Shaping a nanobody for the PqqA binding protein

A protein surface that mixes acidic and oily side chains poses a double problem. A binder has to cover the oily groups while leaving each carboxylate with either water or a polar partner. This site on the PqqA binding protein of Methylococcus capsulatus is such a surface, spread over helices, strands and loops. Here we follow a nanobody against it, one mutant at a time. All the structures and outcomes are computational predictions, judged at the interface, and none is a measurement.

The target sequence: MSLQPDTLLELSPLLRMQWEEAQQRYVILYPEGMIELNETAAAILELCDGQHNLTSIVDKLERKYDASGIEPDVREMLESALNNGWIREIIAY

The starting nanobody: QLQLVESGGGLVQAGGSMRLSCAASRNSKLAEMGWHRQAPGKQRELVAKIVLAKPDYADSVKGRFTISRDNTKNTVYLQMNSLKVEDTAVYYCAATRFYSVGDYWGQGTQVTVSS

The two are predicted to dock like this:
């Protein structure tokens, strides 16, 4: 099932995103380890704060990076993050 | 898998110009491409990167170097002007997919600036 474009997204409370000085990159810290993020992945996950959805994330990234046509790439990243349990969907009542 | 191939390095006199190229071996969705350099006895440092369409430069090269990319050729370029002896280093191309763990790196190309 594909991610709906208006579903709000948030980082899993079991994870923390942190800047790592030695790597000069953001990382995701989880109980068993750490994963390095490139700049675009970090920018997407930073917007997973419970106040953004696929549509608004794409809009903000296209503006920040002077890009267009990145919705498929952002969608793929967000769906992968959902499958890995890095982010979760906020269900409206 | 994805390979990065650098070209364009060599010997140049101070004040001169040189253009580096880095071609990706296949049509990949590369979000970031850029250049790092490592001078003898020093740590590798970022020179310039382009994230999607937005370039970013190390302070030491601003105004002298220009990064650009040609998405139709999957190639990133580094135009280096007003070269200084301090710019002498091995220059490495780097790239990442839109989201990924780990970078792809080229083999490096030597740039030597003589006084």
């Amino acid at each position: 099932m594909s991610l709906q474009p208006d579903t709000l997204l948030e980082l899993s409370p079991l994870l923390r995103m942190q800047w790592e000085e030695a790597q000069q990159r953001y990382v995701i810290l989880y109980p068993e380890g750490m994963i390095e993020l490139n700049e675009t992945a970090a920018a997407i996950l930073e917007l997973c704060d419970g106040q953004h959805n696929l549509t608004s994330i794409v809009d903000k990234l296209e503006r920040k990076y002077d890009a267009s046509g990145i919705e498929p790439d952002v969608r793929e990243m967000l769906e992968s993050a959902l499958n890995n349990g890095w982010i979760r969907e906020i269900i409206a009542y | 898998q994805l390979q990065l191939v650098e070209s364009g390095g060599g010997l140049v006199q101070a004040g001169g110009s040189m253009r580096l190229s880095c071609a990706a071996s296949r049509n990949s969705k590369l979000a970031e491409m850029g250049w790092h350099r490592q001078a003898p006895g020093k740590q590798r440092e970022l020179v310039a990167k382009i994230v999607l369409a937005k370039p970013d430069y190390a302070d030491s090269v601003k105004g002298r170097f220009t990064i650009s990319r040609d998405n139709t050729k999957n190639t990133v370029y580094l135009q280096m002007n007003s070269l200084k002896v301090e710019d002498t280093a091995v220059y490495y191309c780097a790239a990442t997919r839109f989201y990924s763990v780990g970078d792809y790196w080229g083999q490096g190309t030597q740039v030597t600036v003589s006084s």

Numbering runs sequentially along each chain, not by an antibody scheme, and every substitution is in the binder. All three of its binding loops start in contact. Lys29 in CDR1 pairs with target Asp73, Lys49 in CDR2 with target Glu39, and Asp103 in CDR3 with target Arg25. CDR2 also rests against target Tyr65, while Phe98 in CDR3 covers target Ile44, Ile70 and Val74.

The first mutant has lysine in place of Ser100 in CDR3, and is computed to be neutral. Serine only grazes the target, whereas lysine makes a backbone hydrogen bond with target Asn38. Meanwhile binder Glu32 loses its hold on target Glu39, which may cancel the gain. The starting design stays.

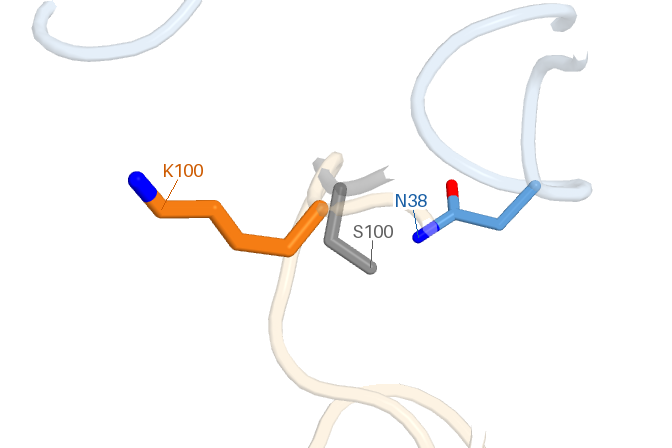
Lysine (orange) in place of Ser100 (gray), with target Asn38 (blue). Throughout, dashed lines are the polar contacts of just the one model drawn; the discussion ignores those that don't recur across predictions.

Glycine in place of Ala53, leucine in place of Phe98 and arginine in place of Tyr99 are together computed to be unfavorable, and are dropped. The original aromatic pair lies on the target's helices, with Tyr99 against target Glu76, Met77 and Ser80. The mutant cannot be placed reliably, so its contacts offer no explanation.

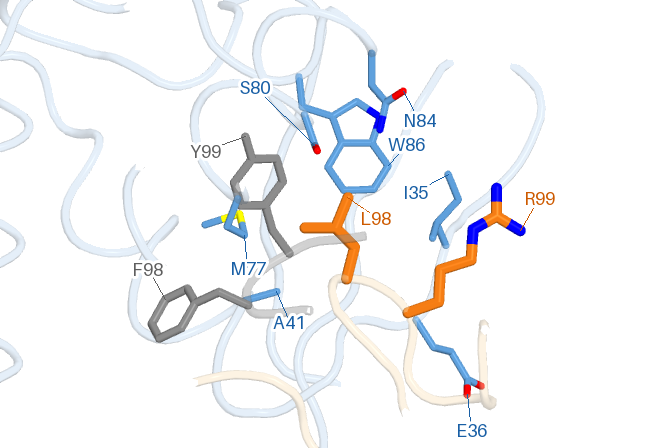
Leucine at 98 and arginine at 99 near target Ile35, Met77 and Trp86, with the old binder overlaid on the new pose.

With leucine in place of Glu32, leucine in place of Phe98 and arginine in place of Tyr99, the computed effect is strongly unfavorable. Removing Glu32 might ease repulsion from target Glu39, but it also hydrogen bonds to that residue's backbone. No dependable structure emerges, and the starting design stands.

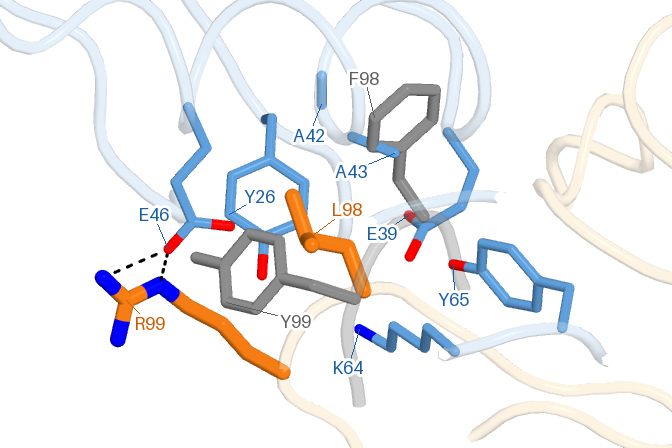
Leucine at 98 and arginine at 99 near target Glu39, Glu46 and Tyr65, with the old binder overlaid on the new pose.

Tyrosine in place of Lys49, with tryptophan in place of both Phe98 and Val101, is computed to be unfavorable and is set aside. It removes the charge that pairs with target Glu39 and enlarges two contacting CDR3 residues. Either could hurt, but the binding geometry is too uncertain to tell.

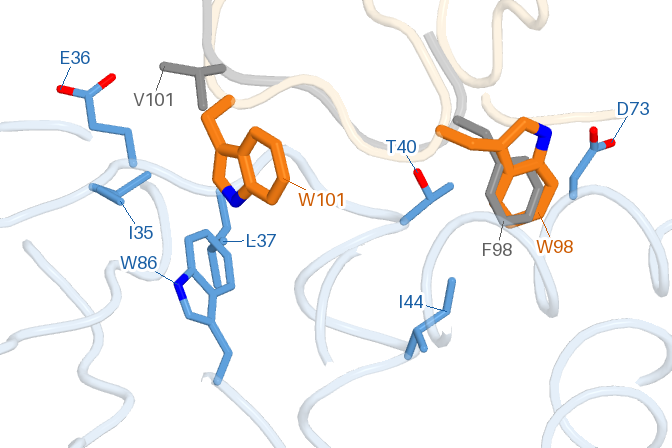
Tryptophans at 98 and 101, with target Ile35, Leu37, Ile44 and Trp86.

Alanine in place of Lys29 is computed to be favorable, giving a new best design so far. The salt bridge to target Asp73 disappears and the nanobody shifts. Its Ser28 now hydrogen bonds to that aspartate, and its Leu30 makes backbone hydrogen bonds with target Asn38 and Thr40. The new seating seems to be worth more than the lost charge pair.

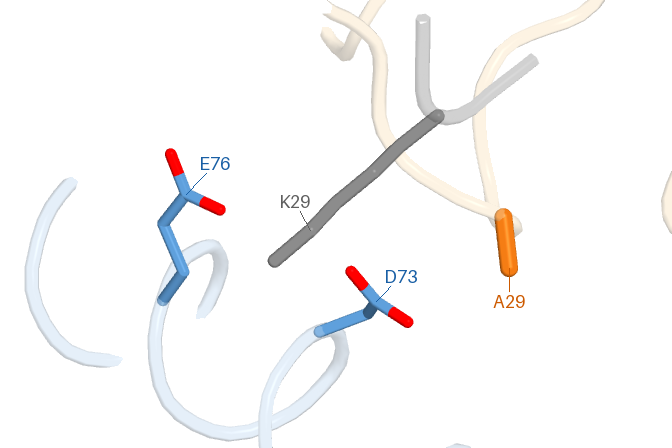
Alanine in place of Lys29, with target Asp73 and Glu76.

Next come phenylalanine in place of Leu30, threonine in place of Arg97 and arginine in place of Tyr99, computed to be strongly unfavorable. In the shifted parent, Leu30 touches target Val74, Arg97 pairs with target Glu76, and Tyr99 nestles among target Ile35, Leu37, Ala41, Met77 and Trp86. Changing all three leaves no trustworthy placement, and none is kept.

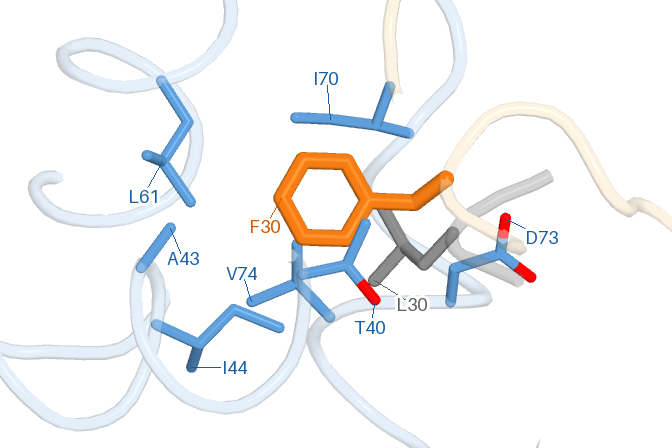
Phenylalanine in place of Leu30, with target Thr40, Ile44, Ile70 and Val74.

Histidine in place of Thr96 and leucine in place of Phe98 are computed to be favorable, and both carry forward. Threonine touches only target Asn38, while histidine keeps that contact and adds hydrogen bonds to target Arg25 and Glu36. Leucine retains a backbone bond to target Asn38 and contact with Met77, trading target Glu76 for Thr40 and Ala41. Either substitution could supply the gain.

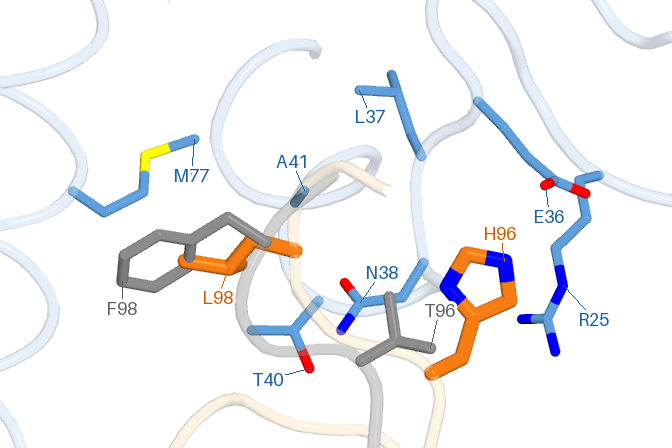
Histidine at 96 and leucine at 98, with target Arg25, Glu36, Asn38 and Met77.

Valine in place of Lys54 is computed to make little difference. Both side chains lean on target Tyr65, suggesting that this contact needs no charge. Elsewhere, binder Tyr99 gains a hydrogen bond to target Ser80, but binder Lys49 loses its salt bridge. Lysine stays at 54.

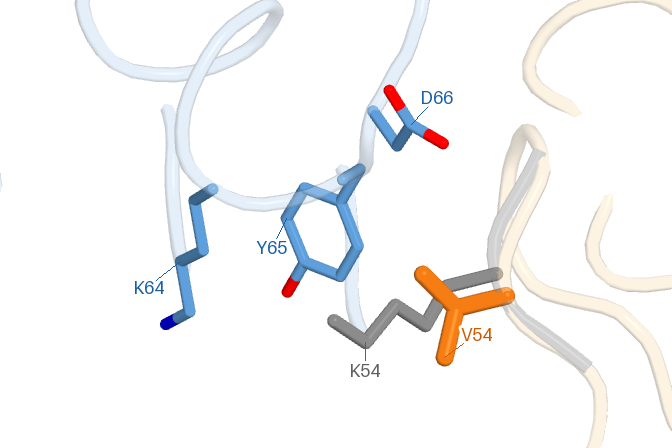
Valine in place of Lys54, with target Lys64, Tyr65 and Asp66.

A mutant with tyrosine in place of Glu32, arginine in place of Tyr99 and glycine in place of Ser100 is computed to be favorable, and becomes the best design so far. The nanobody shifts again. Position 32 loses a salt bridge to target Arg25 but no longer holds a negative charge beside target Glu39. Arginine leaves the tyrosine's oily patch to pair with target Glu76, and the backbone bond at 100 moves from target Glu36 to Asn38. Better charge matching is a plausible reason, though the earlier Arg99 mutants suggest that context matters.

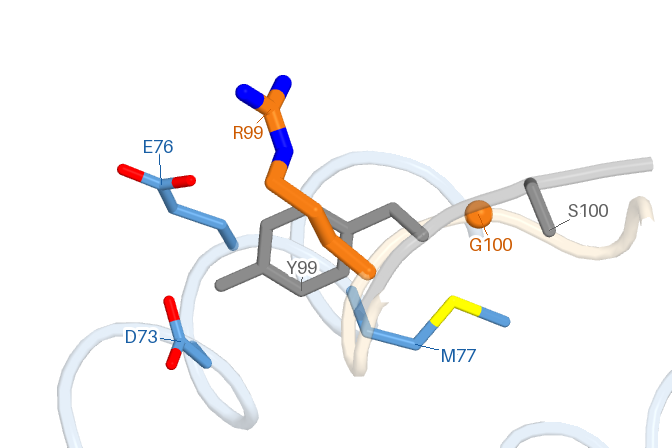
Arginine at 99 and glycine at 100, with target Asp73, Glu76 and Met77 and the old binder overlaid on the new pose.

Phenylalanine in place of Val51, tryptophan in place of Leu52 and asparagine in place of Arg97 are computed to be strongly unfavorable, and are discarded. The larger rings reach more of the target, and asparagine adds a backbone bond to target Asn38. However, binder Ala53 loses its backbone hydrogen bond with target Tyr65, and binder Lys54 loses contact with that tyrosine too. The bulk may pry CDR2 out of position.

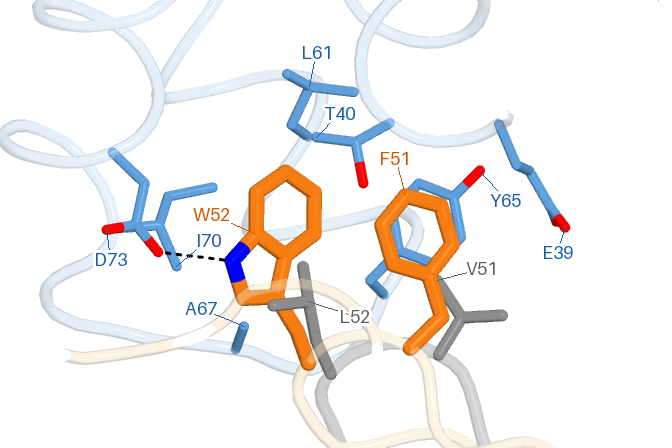
Phenylalanine at 51 and tryptophan at 52, with target Leu61, Tyr65, Ile70 and Asp73.

Isoleucine in place of Pro55, threonine in place of Arg97 and glutamate in place of Gly102 are computed to be slightly favorable, and all are kept. The contacts hardly explain why. Position 55 still has no steady partner, 97 still skims the surface, and 102 keeps its backbone bond to target Asn38. Binder Asp103 does gain contact with that asparagine.

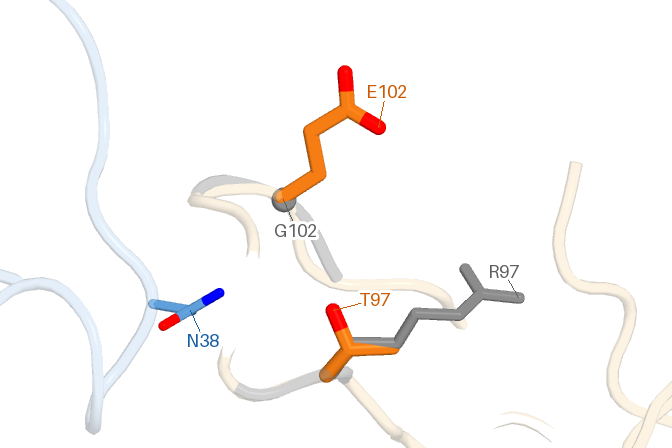
Threonine at 97 and glutamate at 102, with target Asn38.

For glycine in place of Ala53, tyrosine in place of Asp56 and serine in place of Gly100, the computed effect is slightly favorable, and the set carries forward. Glycine preserves the backbone bond with target Tyr65, while binder Lys54 takes over contact with target Asp66. The new tyrosine just brushes target Lys64 and Tyr65, and serine keeps the backbone bond to target Asn38. No single cause stands out.

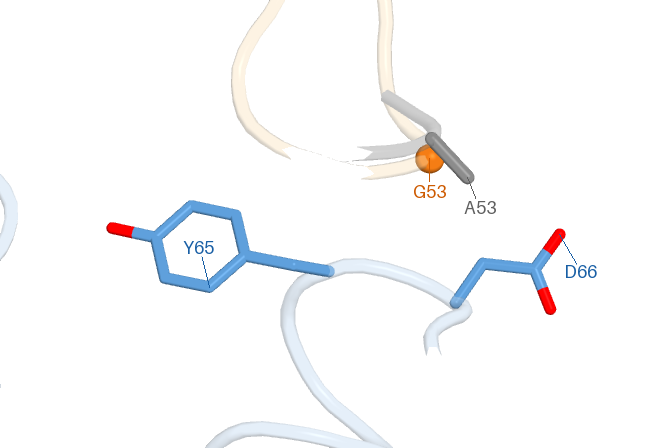
Glycine in place of Ala53, with target Tyr65 and Asp66.

Threonine in place of His96, tryptophan in place of Leu98 and leucine in place of Glu102 are computed to be strongly unfavorable, and are not adopted. In the parent, His96 hydrogen bonds to target Asn38 and Thr40, and Leu98 fits against target Thr40, Ile70 and Asp73. Lost bonds or crowding could be responsible, but the mutant's position is unresolved.

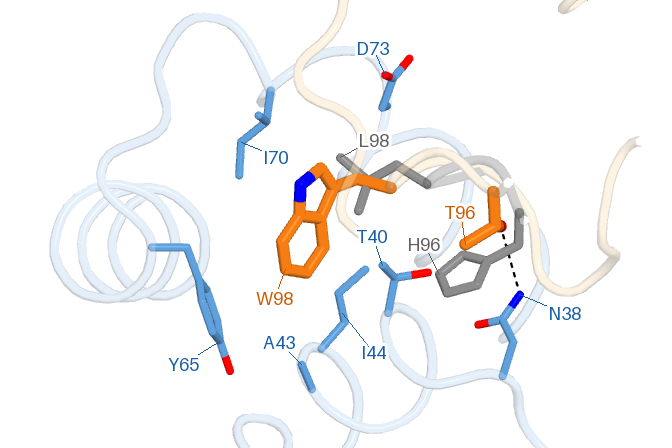
Threonine at 96 and tryptophan at 98, with target Asn38, Thr40, Ile44 and Ile70.

Asparagine in place of Ala29 is computed to be slightly favorable, and joins the best design so far. Alanine by now has no steady contact, whereas asparagine hydrogen bonds to target Asp73. A short, neutral amide appears to serve this carboxylate without disturbing the other contacts.

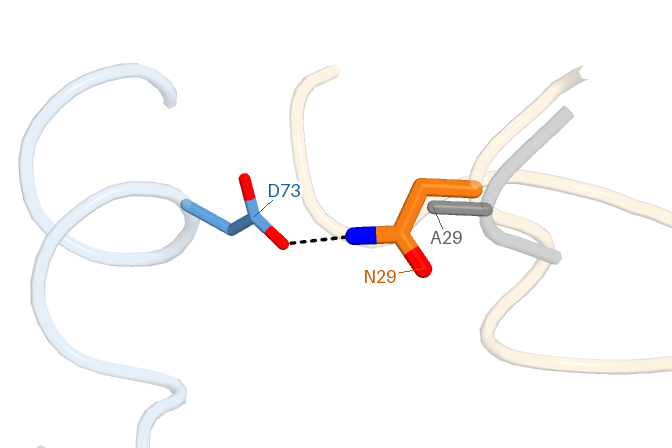
Asparagine in place of Ala29, with target Asp73.

Isoleucine in place of Val51, aspartate in place of His96 and isoleucine in place of Arg99 are computed to be strongly unfavorable, and are rejected. The mutant gives up arginine's salt bridges to target Asp73 and Glu76 and turns a hydrogen-bonding histidine into an acid. That probably suits an acidic surface poorly, though there is no reliable model of the new contacts.

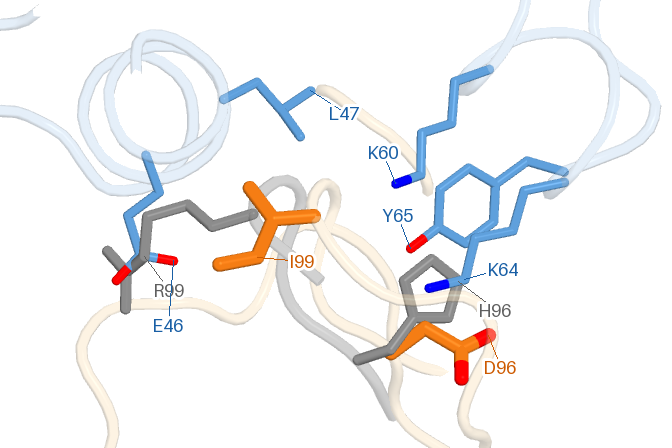
Aspartate at 96 and isoleucine at 99 near target Glu46, Lys64 and Tyr65, with the old binder overlaid on the new pose.

The best design overall is the one that gains Asn29. Its interface is confidently modelled, and is computed to be far more favorable than the starting one.

Its sequence: QLQLVESGGGLVQAGGSMRLSCAASRNSNLAYMGWHRQAPGKQRELVAKIVLGKIYYADSVKGRFTISRDNTKNTVYLQMNSLKVEDTAVYYCAAHTLRSVEDYWGQGTQVTVSS

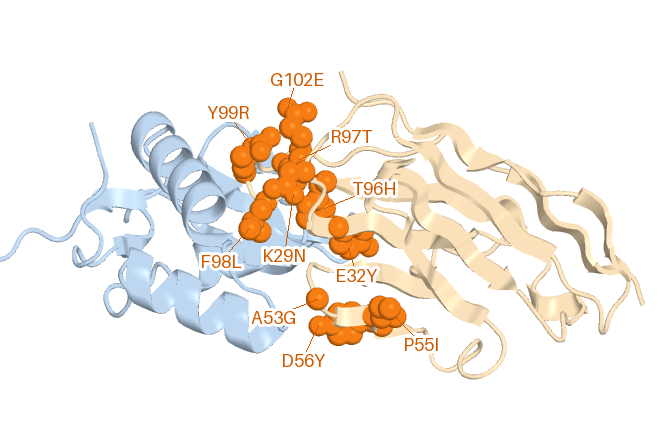
The final complex, with the target pale blue, the binder pale orange and side chains that differ from the start as orange spheres.

The predictions favor a CDR3 that surrounds target Asn38 with hydrogen bonds, from binder His96 and through backbone contacts at 100 to 102. Modest aliphatic side chains cover the oily patches, with binder Leu98 on target Ile44, Ile70 and Val74, and binder Val101 on target Leu37, Ala41, Met77 and Trp86. In CDR2, Val51, Leu52 and the Gly53 backbone hold target Tyr65.

Around that core, the predictions favor complementary partners for the target's charges. Binder Arg99 meets target Asp73 and Glu76, binder Asn29 also serves target Asp73, and binder Asp103 meets target Arg25. Target Glu39 gets binder Lys49 and an uncharged neighbor at 32. Bulky aromatics at binder positions 51 and 52, tryptophan at 98, and replacing His96 or Arg99 once they are seated all look best avoided, though each of these warnings comes from mutants with several substitutions.